# Side-chain swaps in an antibody Fv against an Activator of Hsp90 ATPase homologue

The target is the Activator of Hsp90 ATPase homologue 1/2-like C-terminal domain-containing protein from Stappiaceae.

Target sequence: MSAVQIDLAKECQAPAEHLWDILVSPRLWWGEGVVLDPVSGGRFFEPWKDAAGEHHTHGRVLEIQAPNFLLLKWWDEGWSFETEVSFQISALKAGSHIRLVHSGWQAAPEAEQRDLIAAHRQGWSYHLENLVTFAGKN

Starting Fv, numbered sequentially along each chain: VH: QVQLVQSGAEVKKPGASVKVSCKASGYTFTDHGMHWVRQAPGQGLEWMGRIRPKNGETKYAPRLQDRVTMTRDTSTSTVYMELSSLRSEDTAVYYCARDKWTTLDYWGQGTTVTVSS VL: DVVMTQSPLSLPVTLGQPASISCKSSQSLLSSKKVIQLNWFQQRPGQSPRRLIYWADNRDSGVPDRFSGSGSGTDFTLKISRVEAEDVGVYYCMQQIQLPVTFGQGTRLEIK

Predicted starting complex, target first:
Amino acid sequence: MSAVQIDLAKECQAPAEHLWDILVSPRLWWGEGVVLDPVSGGRFFEPWKDAAGEHHTHGRVLEIQAPNFLLLKWWDEGWSFETEVSFQISALKAGSHIRLVHSGWQAAPEAEQRDLIAAHRQGWSYHLENLVTFAGKN
Amino acid sequence: QVQLVQSGAEVKKPGASVKVSCKASGYTFTDHGMHWVRQAPGQGLEWMGRIRPKNGETKYAPRLQDRVTMTRDTSTSTVYMELSSLRSEDTAVYYCARDKWTTLDYWGQGTTVTVSS
Amino acid sequence: DVVMTQSPLSLPVTLGQPASISCKSSQSLLSSKKVIQLNWFQQRPGQSPRRLIYWADNRDSGVPDRFSGSGSGTDFTLKISRVEAEDVGVYYCMQQIQLPVTFGQGTRLEIK
């Protein structure tokens, strides 16, 4: 019952260094308004909207080791808590592998945790698939 | 445990108004929107509107916007739906349902409103 | 308005056999945060609707694992792997990508 983290993995046909270059350029695979400054302390920003209006997600690069590892602090505007997202890339004999872990959900109100995790797992599943597909074709 | 308890059945004549209540418990009332959905006998579900209890903001289905009013009382954790100028086609079961981030996770037991002459 | 179309509208099924219900939307239900705004509800005879599946494929608490949801974009499916007598009722899909909220027409599941 307590999947307290999101843990997703995919293979990519592109080499690890190419997958990394695409990963840190979110305008290419995520969306035009998404910003990532890929340096320690760098900013992450995602504008998004739903039936309630416009919203913003923020993040900060806590650790970056090109081309293998990116760790972000992650929070939506209005949250009283923060979470962490990590990306781990490794080389394969043909292509590369990426693992995404989104953790720290225990800091969220307990009644919200299941649904926050469900929404973010669905969003990350979409984005991670788009990332590896884009990198493999371009 | 989340509960939504609605007021009892009503019988009305055409042209009258009806006001149905939905009392919420088991959660922070102002944290979630409340929707009203009705179901005519043997028919499907029709969305009527939504109220945000925190500030009273409402959105109504365009077909009903001239006749429906939704209000809330935060001191009693209760939302109200009032439908005026009743017609026979307003005979239905009226449900309240709690919004949680674009899904309706809990529903009231329903309130039958019968409009007959 | 987003039009939600269910098929079949009537679904007689033999106990223990699978059942499948289709729901199609007139536009994509994928939000900008990439959450699919498609929900499934069960209404047993004489009861209020009950959420079964939210955001296309998340099973609600207390829903048996014989129920599953799938789909993306505009085409969605609710499956019951082995129909039981308690599954009799009407099933509705619902979108909440935009207002007004709209439902499919409902699919009445009956035991043959």
């Amino acid at each position: 019952m307590s999947a307290v983290q999101i843990d997703l993995a995919k293979e990519c046909q592109a080499p690890a260094e190419h997958l990394w270059d695409i990963l840190v350029s979110p305008r290419l695979w995520w969306g035009e308004g998404v910003v990532l400054d890929p340096v320690s302390g760098g900013r992450f920003f995602e504008p998004w909207k739903d039936a309630a209006g416009e919203h913003h997600t923020h993040g900060r690069v806590l650790e970056i080791q090109a081309p293998n590892f990116l760790l972000l602090k992650w929070w939506d505007e209005g949250w009283s808590f923060e979470t962490e997202v990590s990306f781990q890339i490794s080389a394969l004999k043909a292509g590369s592998h990426i693992r995404l872990v989104h953790s720290g959900w225990q800091a969220a109100p307990e009644a919200e945790q299941r649904d926050l995790i469900a929404a973010h797992r669905q969003g990350w599943s979409y984005h991670l698939e788009n990332l590896v597909t884009f990198a493999g074709k371009n | 445990q989340v509960q939504l308890v609605q007021s009892g059945a009503e019988v009305k004549k055409p042209g009258a108004s009806v006001k149905v209540s939905c009392k919420a418990s088991g959660y922070t009332f102002t944290d979630h929107g409340m929707h009203w959905v009705r179901q005519a006998p043997g028919q499907g579900l029709e969305w009527m509107g939504r109220i945000r209890p925190k500030n009273g903001e409402t959105k109504y289905a365009p077909r009903l916007q001239d006749r429906v009013t939704m209000t809330r009382d935060t001191s009693t954790s209760t939302v109200y739906m009032e439908l005026s100028s009743l017609r026979s086609e307003d005979t239905a079961v009226y449900y309240c349902a709690r919004d949680k981030w674009t899904t309706l996770d809990y529903w009231g037991q329903g309130t039958t409103v019968t409009v007959s002459s | 308005d987003v039009v939600m179309t269910q098929s079949p509208l009537s679904l007689p099924v033999t106990l223990g056999q699978p059942a499948s219900i289709s729901c199609k939307s007139s536009q994509s239900l994928l939000s900008s945060k990439k959450v699919i705004q498609l929900n499934w509800f069960q209404q047993r005879p004489g009861q209020s609707p009950r959420r079964l599946i939210y955001w296309a494929d998340n099973r609600d608490s207390g829903v048996p694992d014989r129920f599953s949801g799938s789909g993306s974009g505009t085409d969605f499916t609710l499956k019951i792997s082995r129909v039981e007598a308690e599954d009799v009722g009407v099933y509705y899909c619902m979108q909440q990508i935009q207002l007004p909220v709209t439902f499919g027409q409902g699919t009445r599941l009956e035991i043959k």

All structures and binding effects described here are computed rather than measured.

## Step 1: heavy R52K

Heavy R52K sends predicted binding sharply up relative to the starting sequence. The CDR-H2 arginine only grazes target loop residue A52, whereas lysine packs against it and hydrogen-bonds to its backbone. Light K33 also gains packing against target E46. The compact amine probably fits this loop better than the broad guanidinium group. This variant becomes the parent sequence.

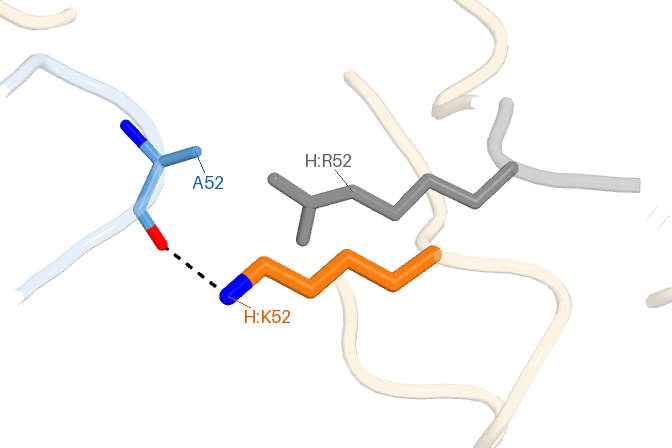
Heavy R52K beside target A52, with the old side chain in gray, the new one in orange and the target in blue. Throughout, dashed lines are the polar contacts of just the one model drawn; the text goes by what most predictions agree on, which may be fewer bonds.

## Step 2: light D60E

With light D60E, the modelled hold on the target is essentially unchanged. Either acid at this CDR-L2 position forms a salt bridge with target R114, so the extra methylene appears to add little. The parent sequence is retained.

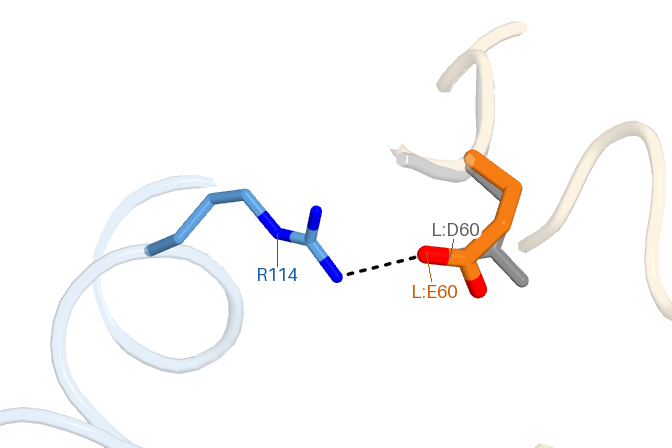
Light D60E with target R114.

## Step 3: light I36M

With light I36M, the Fv is expected to bind less tightly. This CDR-L1 residue hydrogen-bonds to target Q122 through its own backbone both before and after the swap, so the contacts do not explain the decline. Isoleucine stays.

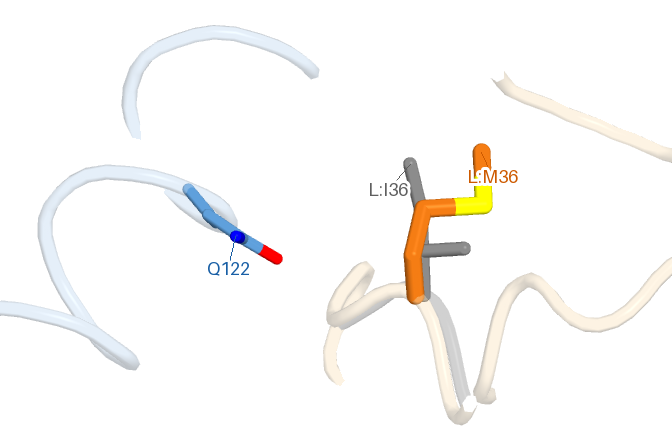
Light I36M with target Q122.

## Step 4: light K34Y

According to the structural model, light K34Y greatly decreases binding. The CDR-L1 lysine lies against target helix residues Y126 and H127. Tyrosine keeps target H127 but trades Y126 for H120 and G123, adding a backbone-to-backbone hydrogen bond with the latter.

Heavy W101 shifts from target E112 and D115 to A119 and H120, while light K33 loses packing against target E46 and gains a salt bridge with target D76. These changes suggest that the ring displaces the Fv along the helix, at a cost the new contacts do not repay. The swap is dropped.

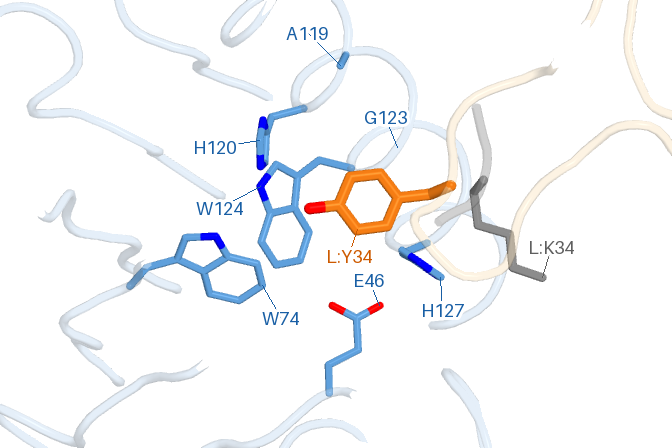
Light K34Y among target residues including H120, G123 and H127.

## Step 5: heavy W101F and light N58E

Heavy W101F and light N58E together move predicted binding up from the parent sequence. In CDR-H3, the smaller ring still rests against target D115 and L116 but leaves E112. In CDR-L2, glutamate packs against target A118, which asparagine only skims.

Around target R114, light R59 gains a backbone hydrogen bond, the like charge of light R51 is no longer close, and the light D60 salt bridge is lost. New packing and reduced repulsion may explain the gain, but neither swap can be credited alone. Both enter the parent sequence.

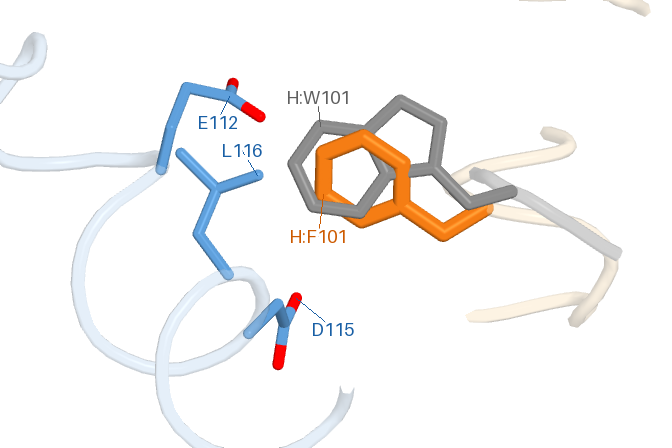
Heavy W101F with target E112, D115 and L116.

## Step 6: light I97V

With light I97V, the computed grip on the target stays about the same. Both CDR-L3 side chains lie at the edge of contact with target A51, so the missing methylene probably matters little. Heavy K100 loses packing against target D115, and light D57 loses its hydrogen bond to target Q122, without evident cost. The swap is not kept.

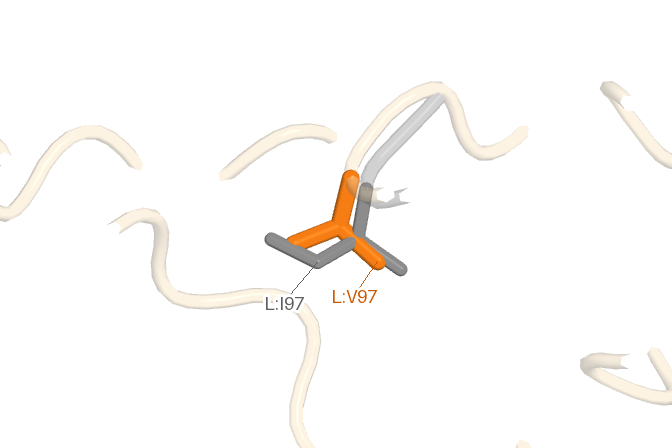
Light I97V, with no target residue near enough to be drawn.

## Step 7: light W55V and light R59K

With light W55V and light R59K, weaker binding is expected. In CDR-L2, valine preserves the backbone hydrogen bond to target Q122 but gives up the indole's packing across target D115, A118 and A119. Light K59 lacks the arginine's backbone hydrogen bond to target R114, and light D57 loses its bond to target Q122.

Light I36, R51 and Y54 gain contacts with target Q122, D115 and A118, respectively, but these do not compensate. Loss of the broad aromatic surface is a plausible cause, although the swaps are not separated. Both are discarded.

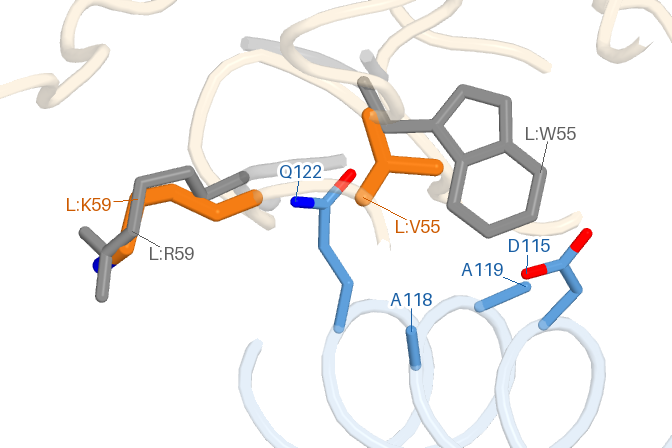
Light W55V and light R59K with target D115, A118, A119 and Q122.

## Step 8: light K33L and light R59W

In the model, light K33L with light R59W strongly decreases binding. In the parent sequence, light K33 in CDR-L1 packs against target strand residues E46 and W48, forms a salt bridge with E46 and hydrogen-bonds to target T57. The light R59 backbone bonds to target R114.

The variant cannot be placed reliably on the target, so its contacts are unknown. Leucine can supply neither of the lysine's polar interactions, but the bulky tryptophan may also contribute. Neither is kept.

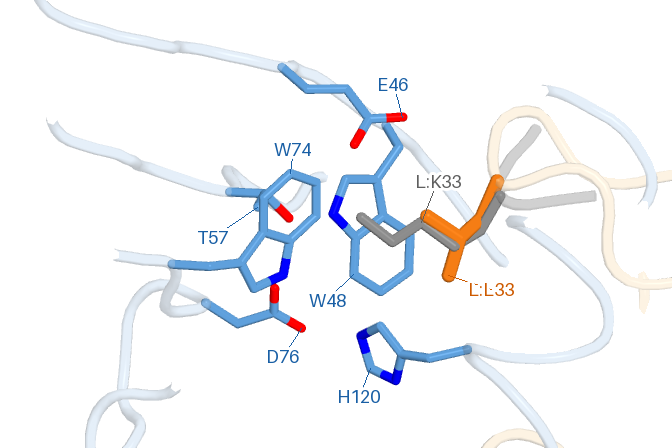
Light K33L with target residues including E46, W48 and T57.

## Step 9: light L30M and light I36Q

Light L30M and light I36Q leave predicted binding roughly flat against the parent sequence. Within CDR-L1, methionine takes over the leucine's packing against target Y126, and glutamine maintains the backbone hydrogen bond to target Q122. A salt bridge between heavy K100 and target E112 disappears with no clear penalty. The parent sequence stands.

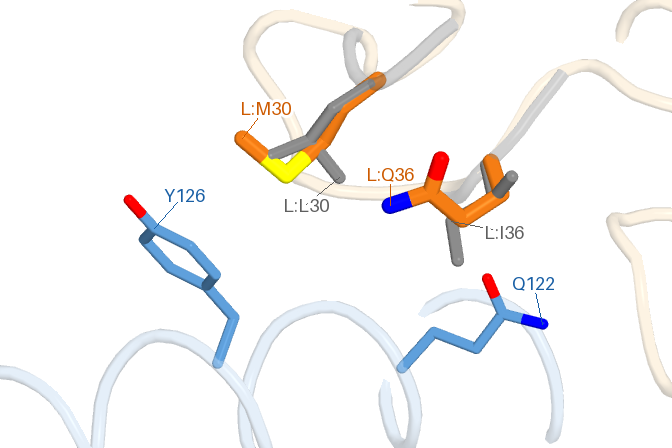
Light L30M and light I36Q with target Q122 and Y126.

## Step 10: heavy K52I

With heavy K52I, the predicted hold on the target loosens. Lysine packs against target A52 and donates a hydrogen bond to its backbone, while isoleucine makes no lasting contact. Taken with step 1, this suggests a need for a long, slender hydrogen-bond donor. Lysine is retained.

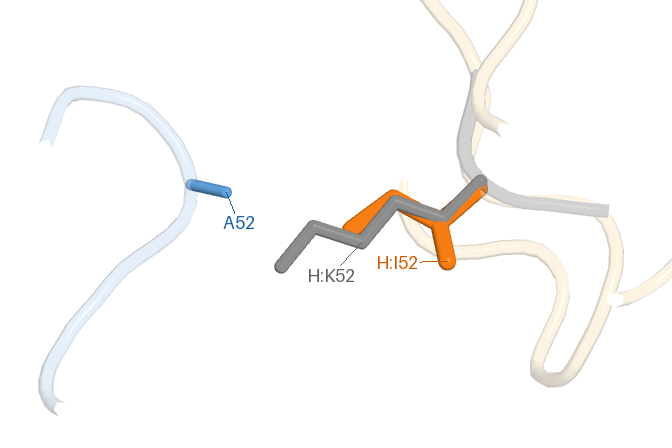
Heavy K52I with target A52.

## Step 11: heavy T102V

With heavy T102V, the Fv is expected to bind about as tightly. The two similarly shaped CDR-H3 side chains both sit against target loop residue D50, implying that the hydroxyl is dispensable. Heavy K100 loses its salt bridge with target E112 and its packing against target D115. The swap is not carried forward.

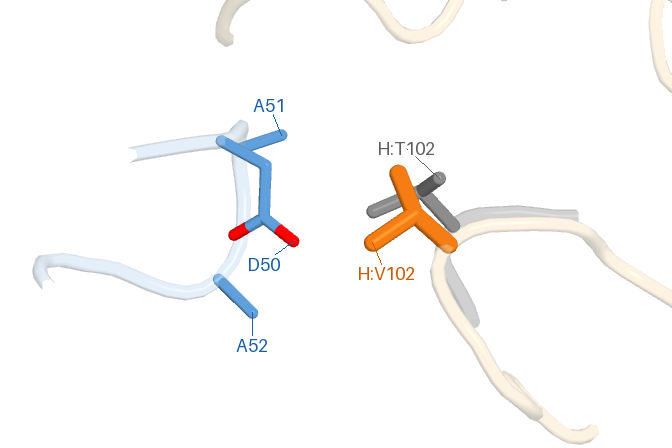
Heavy T102V with target D50, A51 and A52.

## Step 12: light K34N and light S61F

According to the model, light K34N with light S61F markedly decreases binding. Where lysine packs against target Y126 and H127, asparagine packs against G123 and Y126 and hydrogen-bonds to H127. Light position 61, in CDR-L2, scarcely reaches target R114 as either residue. Losing the lysine's length or charge may matter, but the contacts neither explain so large a drop nor assign it to one swap. Both are dropped.

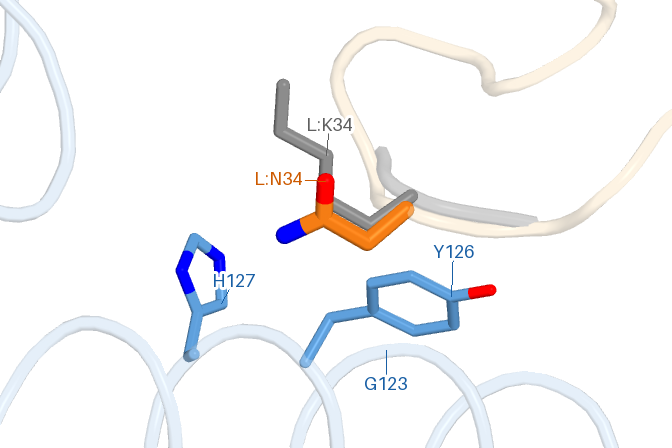
Light K34N with target G123, Y126 and H127.

## Step 13: heavy R50K

Heavy R50K brings predicted binding down from the parent sequence. The CDR-H2 arginine brushes target A51 and A52, and lysine brushes only A51. Light L99 also loses its packing against target A51, so arginine may act indirectly by supporting neighboring Fv residues. Arginine stays.

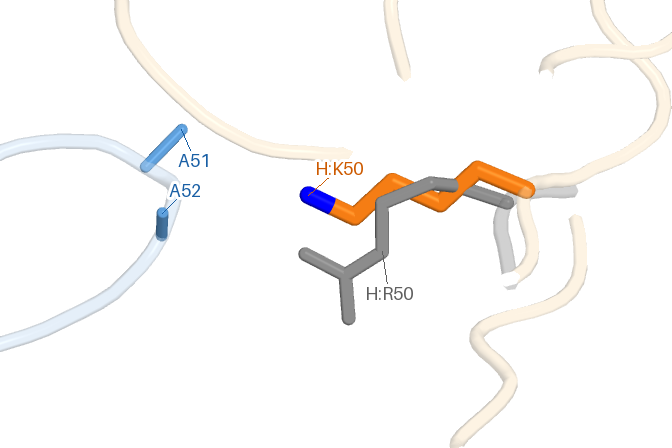
Heavy R50K with target A51 and A52.

## Step 14: light Q96R and light I97L

With light Q96R and light I97L, the modelled hold loosens considerably. Both CDR-L3 positions remain marginal to target A51, and the losses appear in the other chain. Heavy K52 loses its hydrogen bond to target A52, while heavy K100 and T102 lose packing against target D115 and D50, respectively. Light Y54 gains a hydrogen bond to target R114. The pair may disturb how the heavy and light loops fit together, and it is not kept.

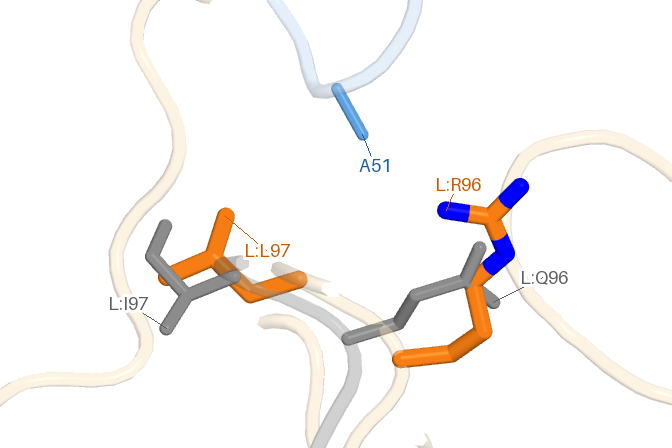
Light Q96R and light I97L with target A51.

## Step 15: heavy T102Y

With heavy T102Y, the Fv is expected to bind much less tightly. Tyrosine keeps the threonine's packing against target D50 and adds a hydrogen bond to it. However, heavy K52 loses its bond to the target A52 backbone, and light Y54 and E58 lose packing against target D115 and A118, respectively. Since valine is tolerated here, the ring's bulk is the likely problem. Threonine remains.

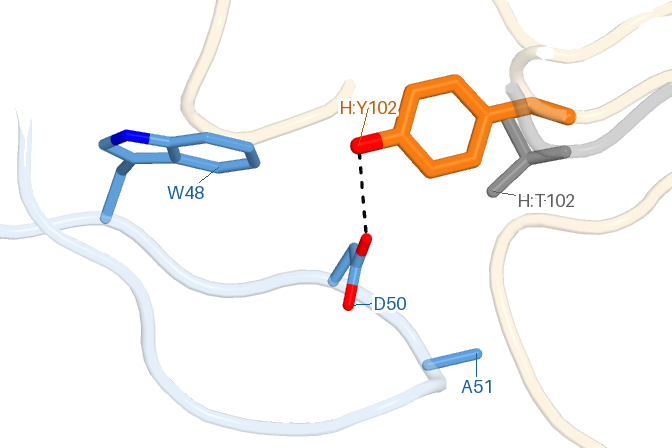
Heavy T102Y with target W48, D50 and A51.

## Step 16: light K34Q and light D57M

The model indicates that light K34Q with light D57M decreases binding. Glutamine keeps the lysine's packing against target Y126 and H127 and adds G123. In CDR-L2, methionine replaces the aspartate's hydrogen bond to target Q122 with packing. Either swap could be responsible, although the result fits a preference for positive charge at light position 34. The parent sequence is unchanged.

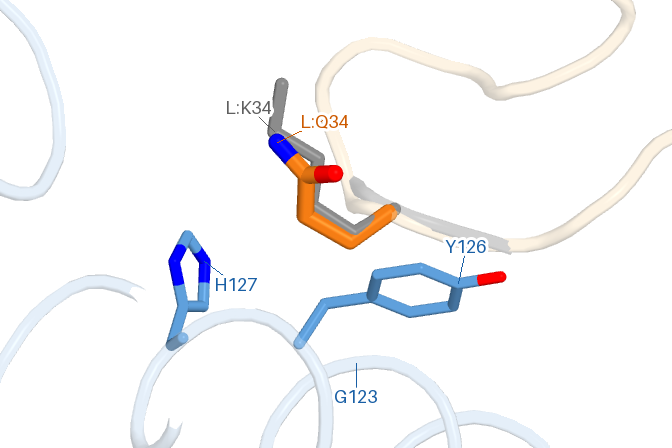
Light K34Q with target G123, Y126 and H127.

## Step 17: light S32Q and light D57T

Light S32Q and light D57T raise predicted binding above that of the parent sequence. In CDR-L1, glutamine preserves the serine's hydrogen bond to the target K49 backbone and adds packing against target W48 and K49. Threonine gives up the aspartate's hydrogen bond to target Q122 and hardly contacts it. The added packing plausibly outweighs that loss, though neither swap is tested alone. Both are carried forward.

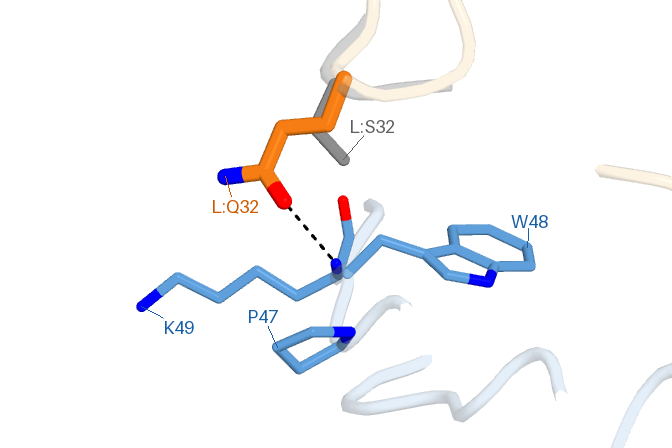
Light S32Q with target P47, W48 and K49.

## The final design and what the predictions favor

The best design combines heavy R52K and W101F with light S32Q, D57T and N58E. It is predicted to bind far better than the starting Fv, and its interface is modelled with confidence.

Final sequence: VH: QVQLVQSGAEVKKPGASVKVSCKASGYTFTDHGMHWVRQAPGQGLEWMGRIKPKNGETKYAPRLQDRVTMTRDTSTSTVYMELSSLRSEDTAVYYCARDKFTTLDYWGQGTTVTVSS VL: DVVMTQSPLSLPVTLGQPASISCKSSQSLLSQKKVIQLNWFQQRPGQSPRRLIYWATERDSGVPDRFSGSGSGTDFTLKISRVEAEDVGVYYCMQQIQLPVTFGQGTRLEIK

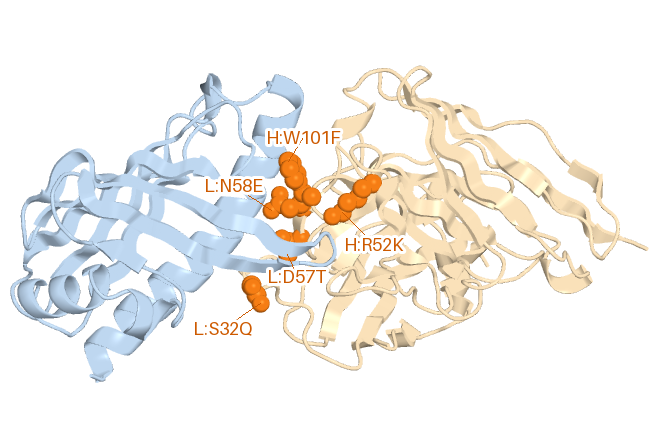
The final complex, with the target in pale blue, the Fv in pale orange and side chains that differ from the start as orange spheres.

Along the helical target surface from A111 to H127, the predictions favor aromatic packing alongside lysines. Heavy F101 and light Y54 and W55 together cover target E112, D115, L116, A118 and A119, with light E58 also against A118. Heavy K100 pairs with target E112 and D115, while light L30 and K34 meet target Y126. The backbones of light I36 and W55 bond to target Q122, and that of light R59 to target R114.

At the target strands and loop around E46 to T57, they favor long polar side chains that both pack and donate hydrogen bonds: lysine at heavy 52 and light 33, and glutamine at light 32. Heavy 102 suits a small residue such as threonine or valine, and heavy 50 suits arginine despite its slight direct contact.

The predictions disfavor tyrosine at heavy 102 or light 34, where new local contacts come with losses elsewhere, as well as isoleucine at heavy 52 and methionine at light 36. Paired swaps also argue, less directly, against neutralizing light K33 or K34, shrinking light W55, or combining light Q96R with I97L.